# Shaping an antibody interface with ferrous iron transport protein A

Ferrous iron transport protein A is a small bacterial protein involved in iron uptake. The site considered here spans a helix face, neighbouring strands and short loops, mixing hydrophobic and charged side chains.

Target sequence: MSQPPLSPRPLSQLQPGQSARITGLDGGSAAYRQRLLAFGLIPGTAFTLTRVAPLGDPVEVRLRGYTLTLRRDEAAILRIETL

Starting antibody Fv: VH: EVQLVESGGGLVQPGGSLRLSCAASEITISDYDMRWVRQAPGKGLEWVSDIIPDGSTNYADSVKGRFSISRDNSKNTMYLQMSDLRAEDTAVYYCARIKITLESYKEVWGQGTTVTVSS VL: DIQMTQSPASLSASVGDRVTISCQASQDIGIILNWYQHKPGRAPKLLIFDATRLQTGVPSRFSGSGSGTHFTLTISSLQPEDIATYYCLQGFDQPLTFGGGTKVEIK

The predicted pose of the binder on its target:
Amino acid sequence: MSQPPLSPRPLSQLQPGQSARITGLDGGSAAYRQRLLAFGLIPGTAFTLTRVAPLGDPVEVRLRGYTLTLRRDEAAILRIETL
Amino acid sequence: EVQLVESGGGLVQPGGSLRLSCAASEITISDYDMRWVRQAPGKGLEWVSDIIPDGSTNYADSVKGRFSISRDNSKNTMYLQMSDLRAEDTAVYYCARIKITLESYKEVWGQGTTVTVSS
Amino acid sequence: DIQMTQSPASLSASVGDRVTISCQASQDIGIILNWYQHKPGRAPKLLIFDATRLQTGVPSRFSGSGSGTHFTLTISSLQPEDIATYYCLQGFDQPLTFGGGTKVEIK
């Protein structure tokens, strides 16, 4: 029996109501990653996926007591581990 | 036109209770963060409380344990239940509807309702 | 709690003057800082969000700068309708906190 590889997961693997921790940021432009970091979406940050719009875009996350609405391409930059 | 209207303010004695309402018309509140901000006479603005779509709430330390924020999406209305009122709670109370993205910060504000706590 | 220290508390300037208001955070808040204009009898009005981004419908004479712990709001050419009290608000962490305000008057 082989162990599954340990790798960061994309946010798209979450279902509404699930919580996760950010493990890193990957992809997008450097400026885009800096904006995510400035919003406090840094490695170690916990969040809850609260809603996915009917077409899968946008998504809503709760962190530090507020709701942040992210487009699919913004959310795709986040790498996460489920909590 | 007015999209958020606060009501329920008035004169109340110390230790009393009031319930403020923030009723929305022609806009919805169900998928938005909602906020109360107040200003006491001669003072600056003070954040009071938030409620977000998943029902989570946050409070300023000055009101924690005495105030309760809630929303009724079927009535398109947010509430602030205030208990054990004190003179320092005298203020104009504003409600706001907020949506935050990486690119924008959209806000709608009400005009305010006045609470006076006096013997 | 994050303290927001705003200066000056008040200022008086002539129409056309450049006005600068500062806000200092007690810890690093990244860019999560808003500037509000508040006039008596009206709701607060958002001018600048995310430290530097001009809100839709706000005149271009308003600008914001800074990140981390030190932020400024600048009015490049003060107009009579700019008489108000200005507040910064950090949205980085709960509880949300405003600066103490800067009252701007015309000489």

HC and LC mark the binder's heavy and light chains, residues without either label belong to the target, and numbering is sequential along each chain. All structures and outcomes here are computed, not measured. Each candidate is built from and compared with the reference, the best design so far.

## The helix face and adjacent strand

What happens with HC L102Y and LC I32F?

Predicted affinity falls sharply. In the reference, HC L102 nestles among target L36, F39, L68, L70 and E74, while LC I32 leans on F39. The candidate cannot be placed reliably. Aromatic rings may crowd this patch, though neither substitution is tested alone.

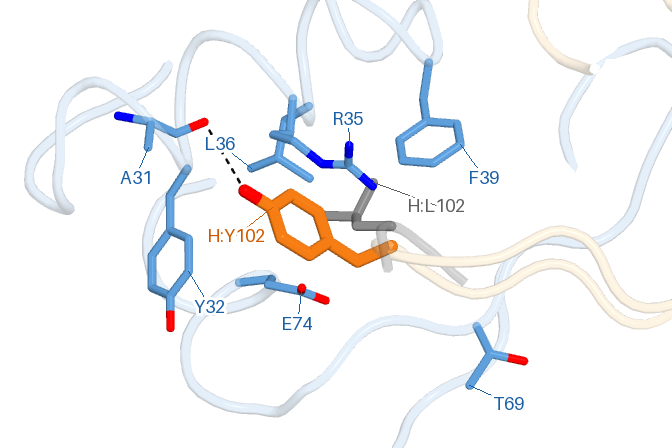
HC L102Y near target L36, F39 and E74, with the old side chain gray, the new one orange and target residues blue. Here and below, any dashes link polar atoms that lie close in one sampled model; only those that persist from model to model count as bonds in the text.

How do HC I52H and LC I32Y fare?

They make a poorer predicted binder. The tyrosine adds hydrogen bonds to the backbone of target F39 and G40 and reaches Y66. However, the histidine keeps only R62 of the isoleucine's partners, losing Y66, and HC N58 loses its hydrogen bond to G65. The losses may outweigh the new bonds.

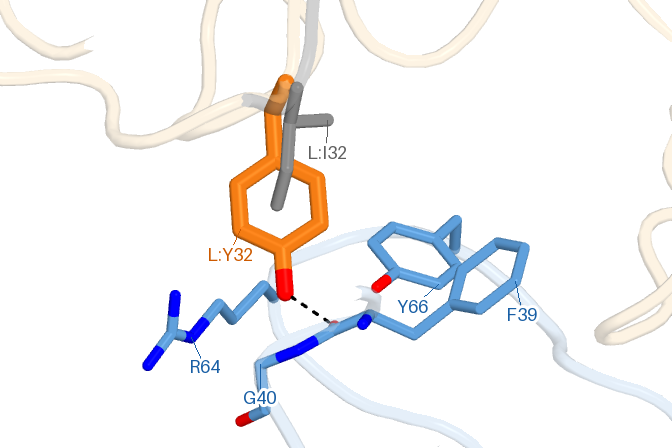
LC I32Y with target F39, G40 and Y66, the old binder laid onto the new pose.

What does HC I100F do?

It lowers predicted affinity greatly. HC I100 rests against target Y66 and shares a backbone hydrogen bond with T69. With phenylalanine the modelled complex becomes uncertain, suggesting that the ring fits badly where the two backbones meet.

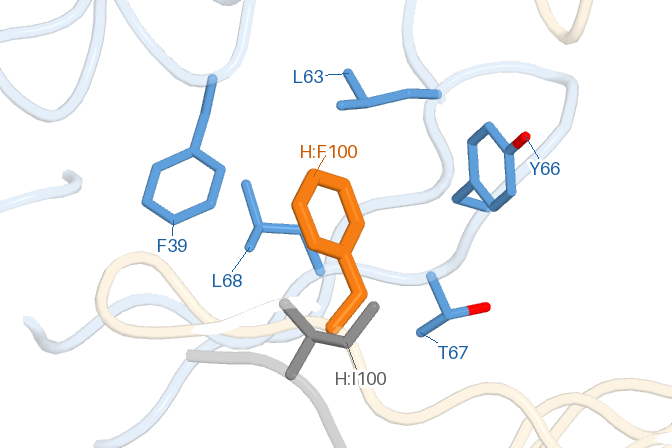
HC I100F beside target F39, Y66 and L68.

## Around target R62 and the nearby loop

What follows from LC Q94D?

The candidate is a much poorer predicted binder. Glutamine only grazes target R64 and G65, whereas aspartate forms a salt bridge with R62. Bridges also appear from HC D33 to R62 and LC D93 to R64. Meanwhile, HC D33, HC I52 and HC D54 lose packing against T67, Y66 and R62, respectively, which the added charge pairs apparently cannot repay.

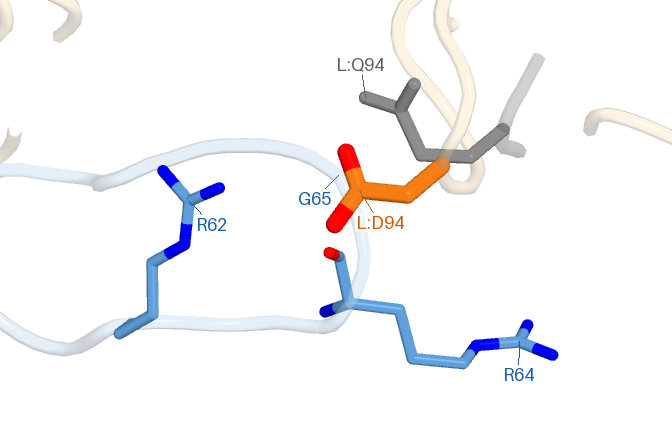
LC Q94D with target R62, R64 and G65.

What about LC R53Y with LC Q94K?

Predicted affinity drops steeply. Tyrosine removes a positive charge near target R35, while lysine introduces one near R64. Repulsion at that second site is plausible, but without a dependable model of the complex the cause stays open.

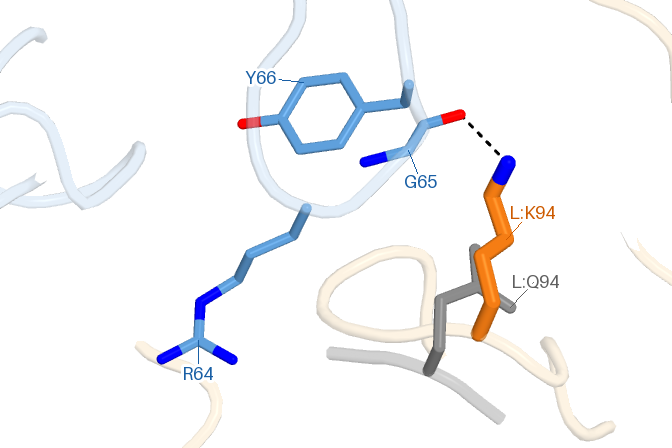
LC Q94K near target R64, G65 and Y66.

How does HC I52R compare?

It is a poorer predicted binder. Arginine still touches target R62 but gives up Y66, and HC N58 loses its bond to G65, although the light chain gains contacts nearby. Histidine also loses Y66 here, so a compact hydrophobic side chain may suit this position better.

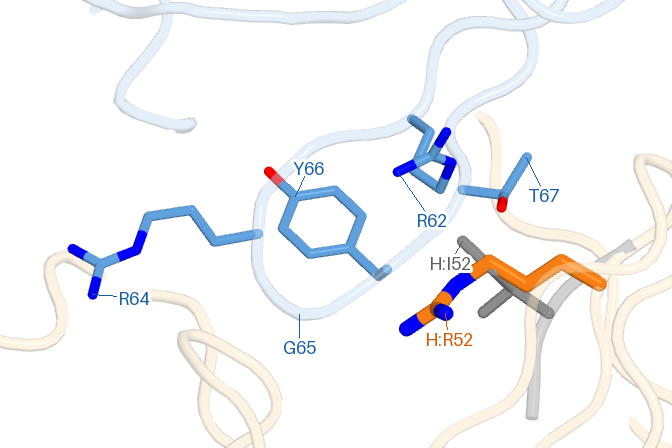
HC I52R with target R62, G65 and Y66.

What comes of HC D54N with HC E107D?

Predicted affinity rises, and both substitutions enter the reference. HC D54 contacts target T50 and forms a salt bridge with R62, whereas asparagine merely brushes T50. HC D33 now pairs with R62, LC I32 reaches Y66, and LC F92 makes a backbone hydrogen bond with G65, at the cost of some heavy-chain contacts with Y66 and T67. This rearrangement may explain the gain. HC position 107 has no steady target contact either way, but its contribution cannot be separated out.

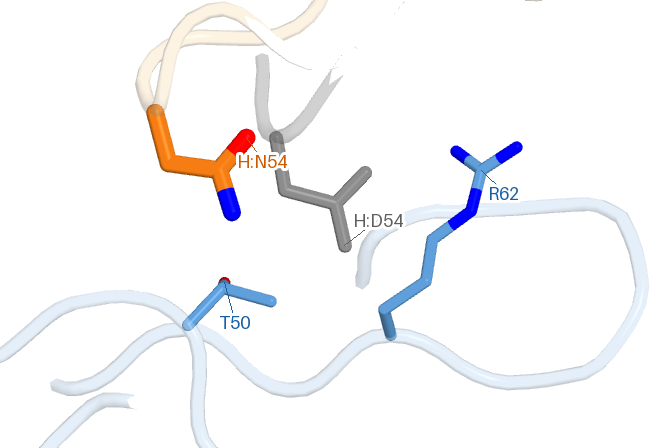
HC D54N beside target T50 and R62.

## The heavy-chain loops and their light-chain neighbours

What is the effect of HC E103D and LC D93P?

They give a far poorer predicted binder. HC E103 lies near the like charge of target E74, and LC D93 rests against R64. The new contacts are too uncertain to read. Aspartate retains the negative charge, and proline may distort the light-chain loop.

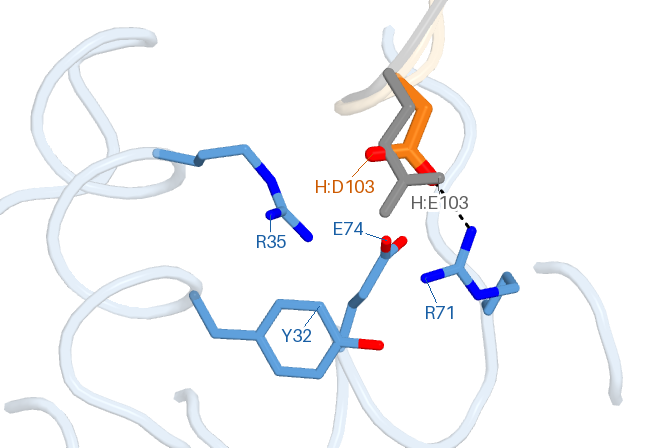
HC E103D among target R35, R71 and E74.

Where do HC D33Y and LC Q94Y lead?

Predicted affinity falls a long way. HC D33 makes a salt bridge with target R62 and a hydrogen bond with T67, while LC Q94 hardly engages the target. No trustworthy arrangement emerges for the tyrosines, possibly because of lost charge, added bulk or both.

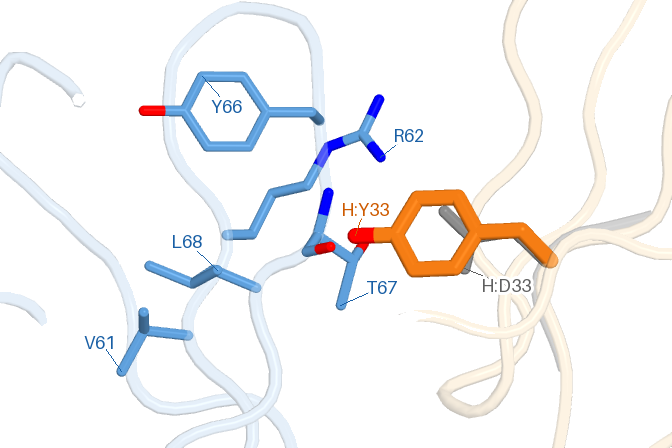
HC D33Y with target R62 and T67, the candidate laid onto the earlier design's pose.

How do HC D50L and HC I100L perform?

The pair is a much poorer predicted binder. In the reference, HC D50 skims target R62, and HC I100 touches F39 while bonding to the backbone of T69. The candidate's placement is unresolved. Isoleucine's particular shape may matter, as HC I100F also suggests, but removing the acid could contribute.

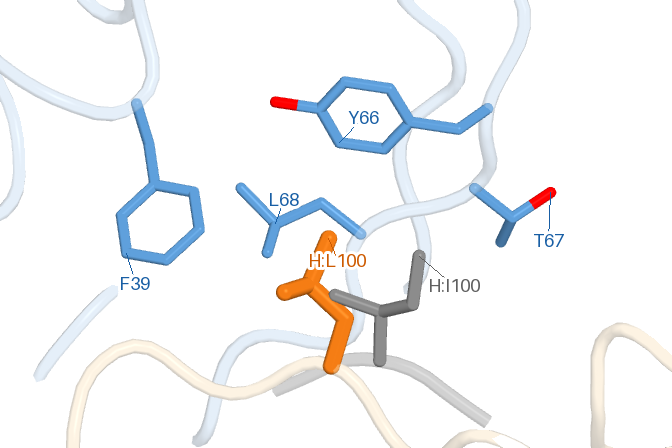
HC I100L near target F39, Y66 and L68.

What if HC L102N is combined with LC D50E?

There is a large fall in predicted affinity. HC L102 occupies the hydrophobic patch around target L36, F39 and L68, and LC D50 forms a salt bridge with R35. No reliable complex is obtained. Polar asparagine probably suits that patch poorly, and the longer glutamate may shift the bridge.

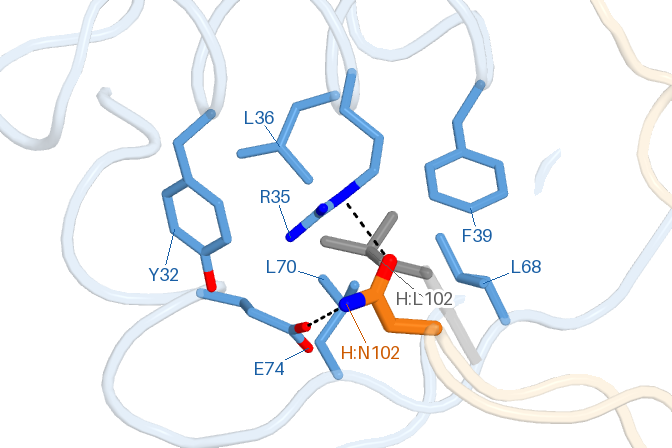
HC L102N among target L36, F39, L68 and L70.

What do HC L102V and LC I32V change?

Predicted affinity falls heavily. LC V32 keeps target F39 and Y66. HC V102 retains its backbone hydrogen bond to R35 but loses Y32, L36, F39, L68 and L70. Valine seems too short to fill the patch, although the substitutions are not tested separately.

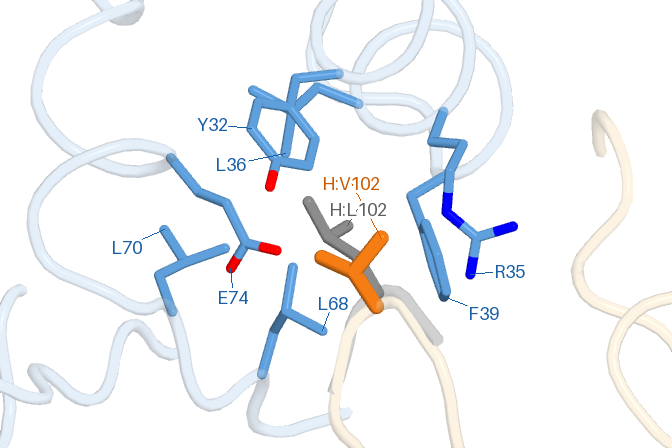
HC L102V with target R35, L36, F39 and E74.

What does HC D33I do alone?

It yields a far poorer predicted binder. Isoleucine's side chain can supply neither the salt bridge to target R62 nor the hydrogen bond to T67, and the candidate finds no convincing position. Together with the tyrosine result, this points to a need for a small acidic residue.

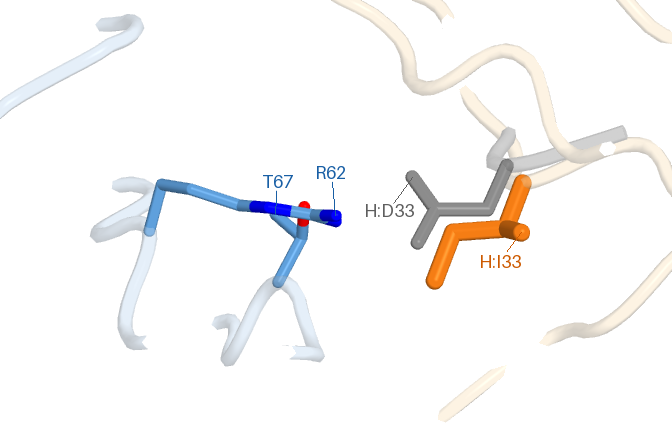
HC D33I with target R62 and T67, the candidate laid onto the earlier design's pose.

## The light chain along the helix

What happens with LC G30F?

This is a far better predicted binder and becomes the reference. Glycine scarcely reaches target A38, whereas phenylalanine lies across A38, F39, G40 and I42, where the helix runs into a loop. LC D93 also gains a salt bridge with R64. The ring probably helps by covering hydrophobic surface that glycine leaves open.

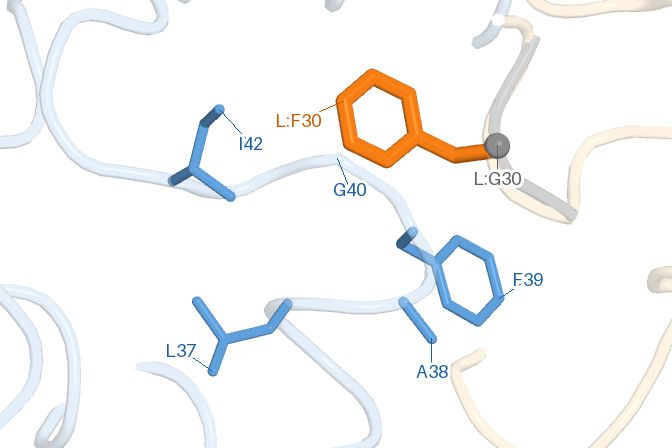
LC G30F beside target A38, F39, G40 and I42.

How does LC R53Q fare?

Predicted affinity is essentially unchanged, so the reference keeps arginine. LC R53 lies against target R35 despite their like charges. Glutamine removes that repulsion but makes little contact, and LC D50 also loses packing against R35. The effects may cancel.

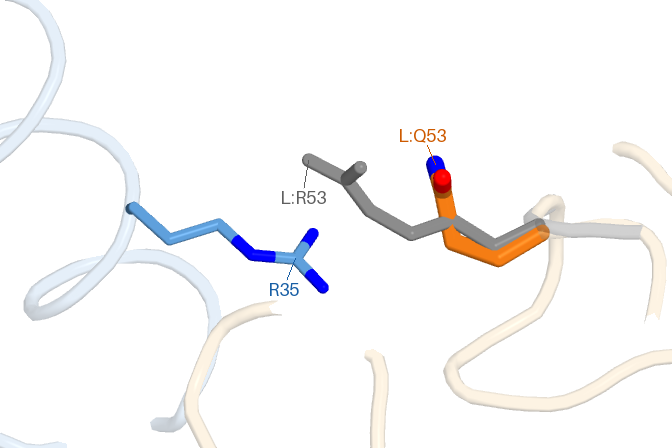
LC R53Q next to target R35.

What results from HC N54D with LC F30K?

Predicted affinity falls. The restored aspartate, like asparagine, only grazes target T50 and does not recover its bridge to R62. Lysine keeps F39 and G40 but loses A38 and I42. Reduced hydrophobic coverage is a likely cause, though the reversion may contribute.

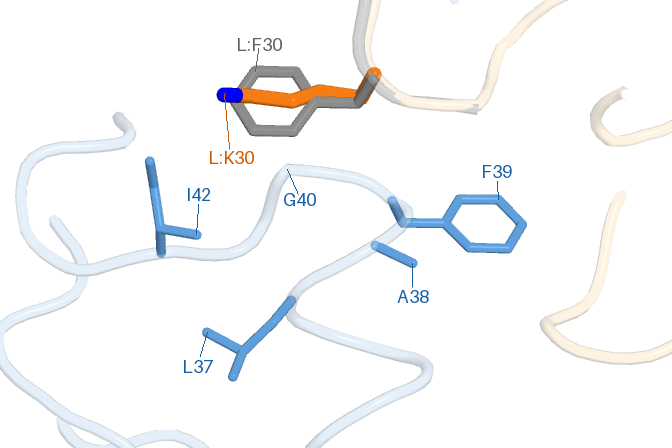
LC F30K with target A38, F39, G40 and I42.

What about LC I31D with LC L96N?

The candidate is a poorer predicted binder. LC D31 preserves the backbone hydrogen bond with target A38 but loses F39, while LC N96 trades packing against G65 for a hydrogen bond. The heavy chain gains some contacts, yet HC L102 loses its bond to R35, and LC F30 loses A38 and F39. The polar replacements may loosen the fit along the helix.

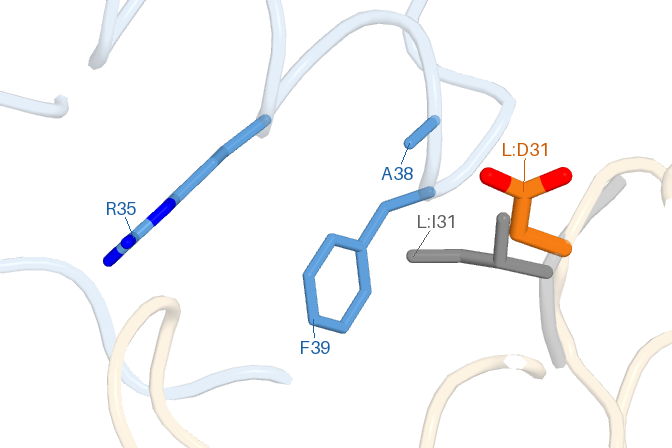
LC I31D near target R35, A38 and F39.

## The whole interface

The best design carries HC D54N, HC E107D and LC G30F, and is a far better predicted binder than the starting antibody.

Final sequence: VH: EVQLVESGGGLVQPGGSLRLSCAASEITISDYDMRWVRQAPGKGLEWVSDIIPNGSTNYADSVKGRFSISRDNSKNTMYLQMSDLRAEDTAVYYCARIKITLESYKDVWGQGTTVTVSS VL: DIQMTQSPASLSASVGDRVTISCQASQDIFIILNWYQHKPGRAPKLLIFDATRLQTGVPSRFSGSGSGTHFTLTISSLQPEDIATYYCLQGFDQPLTFGGGTKVEIK

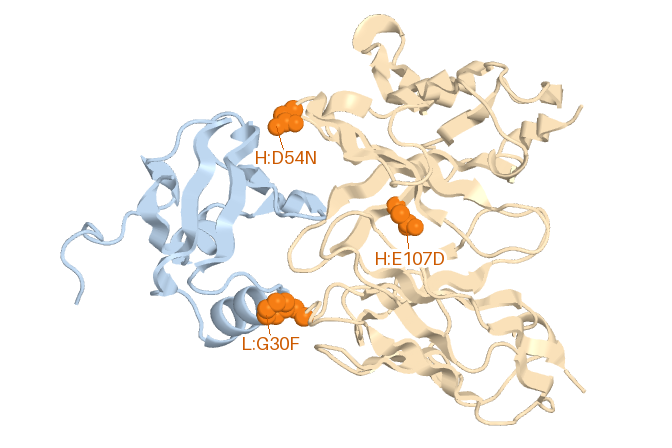
The final complex, with the target pale blue, the binder pale orange and side chains that differ from the start as orange spheres.

The predictions favor well-fitted hydrophobic side chains around target F39: leucine at HC 102 reaching L36, L68 and L70, phenylalanine at LC 30 covering A38 and I42, and isoleucines at HC 100, LC 31 and LC 32. Of these, only LC 30 and HC 100 are tested by single substitutions.

Around that core, they favor aspartate at HC 33 facing R62 and T67. The best design also pairs LC D50 with R35 and LC D93 with R64, and makes backbone hydrogen bonds with A38, G65 and T69.

The predictions weigh against aromatic bulk at HC 100 or HC 102, shorter or polar replacements in the hydrophobic core, and removal of the acid at HC 33. Extra salt bridges or hydrogen bonds do not by themselves ensure higher predicted affinity, especially when existing packing is lost.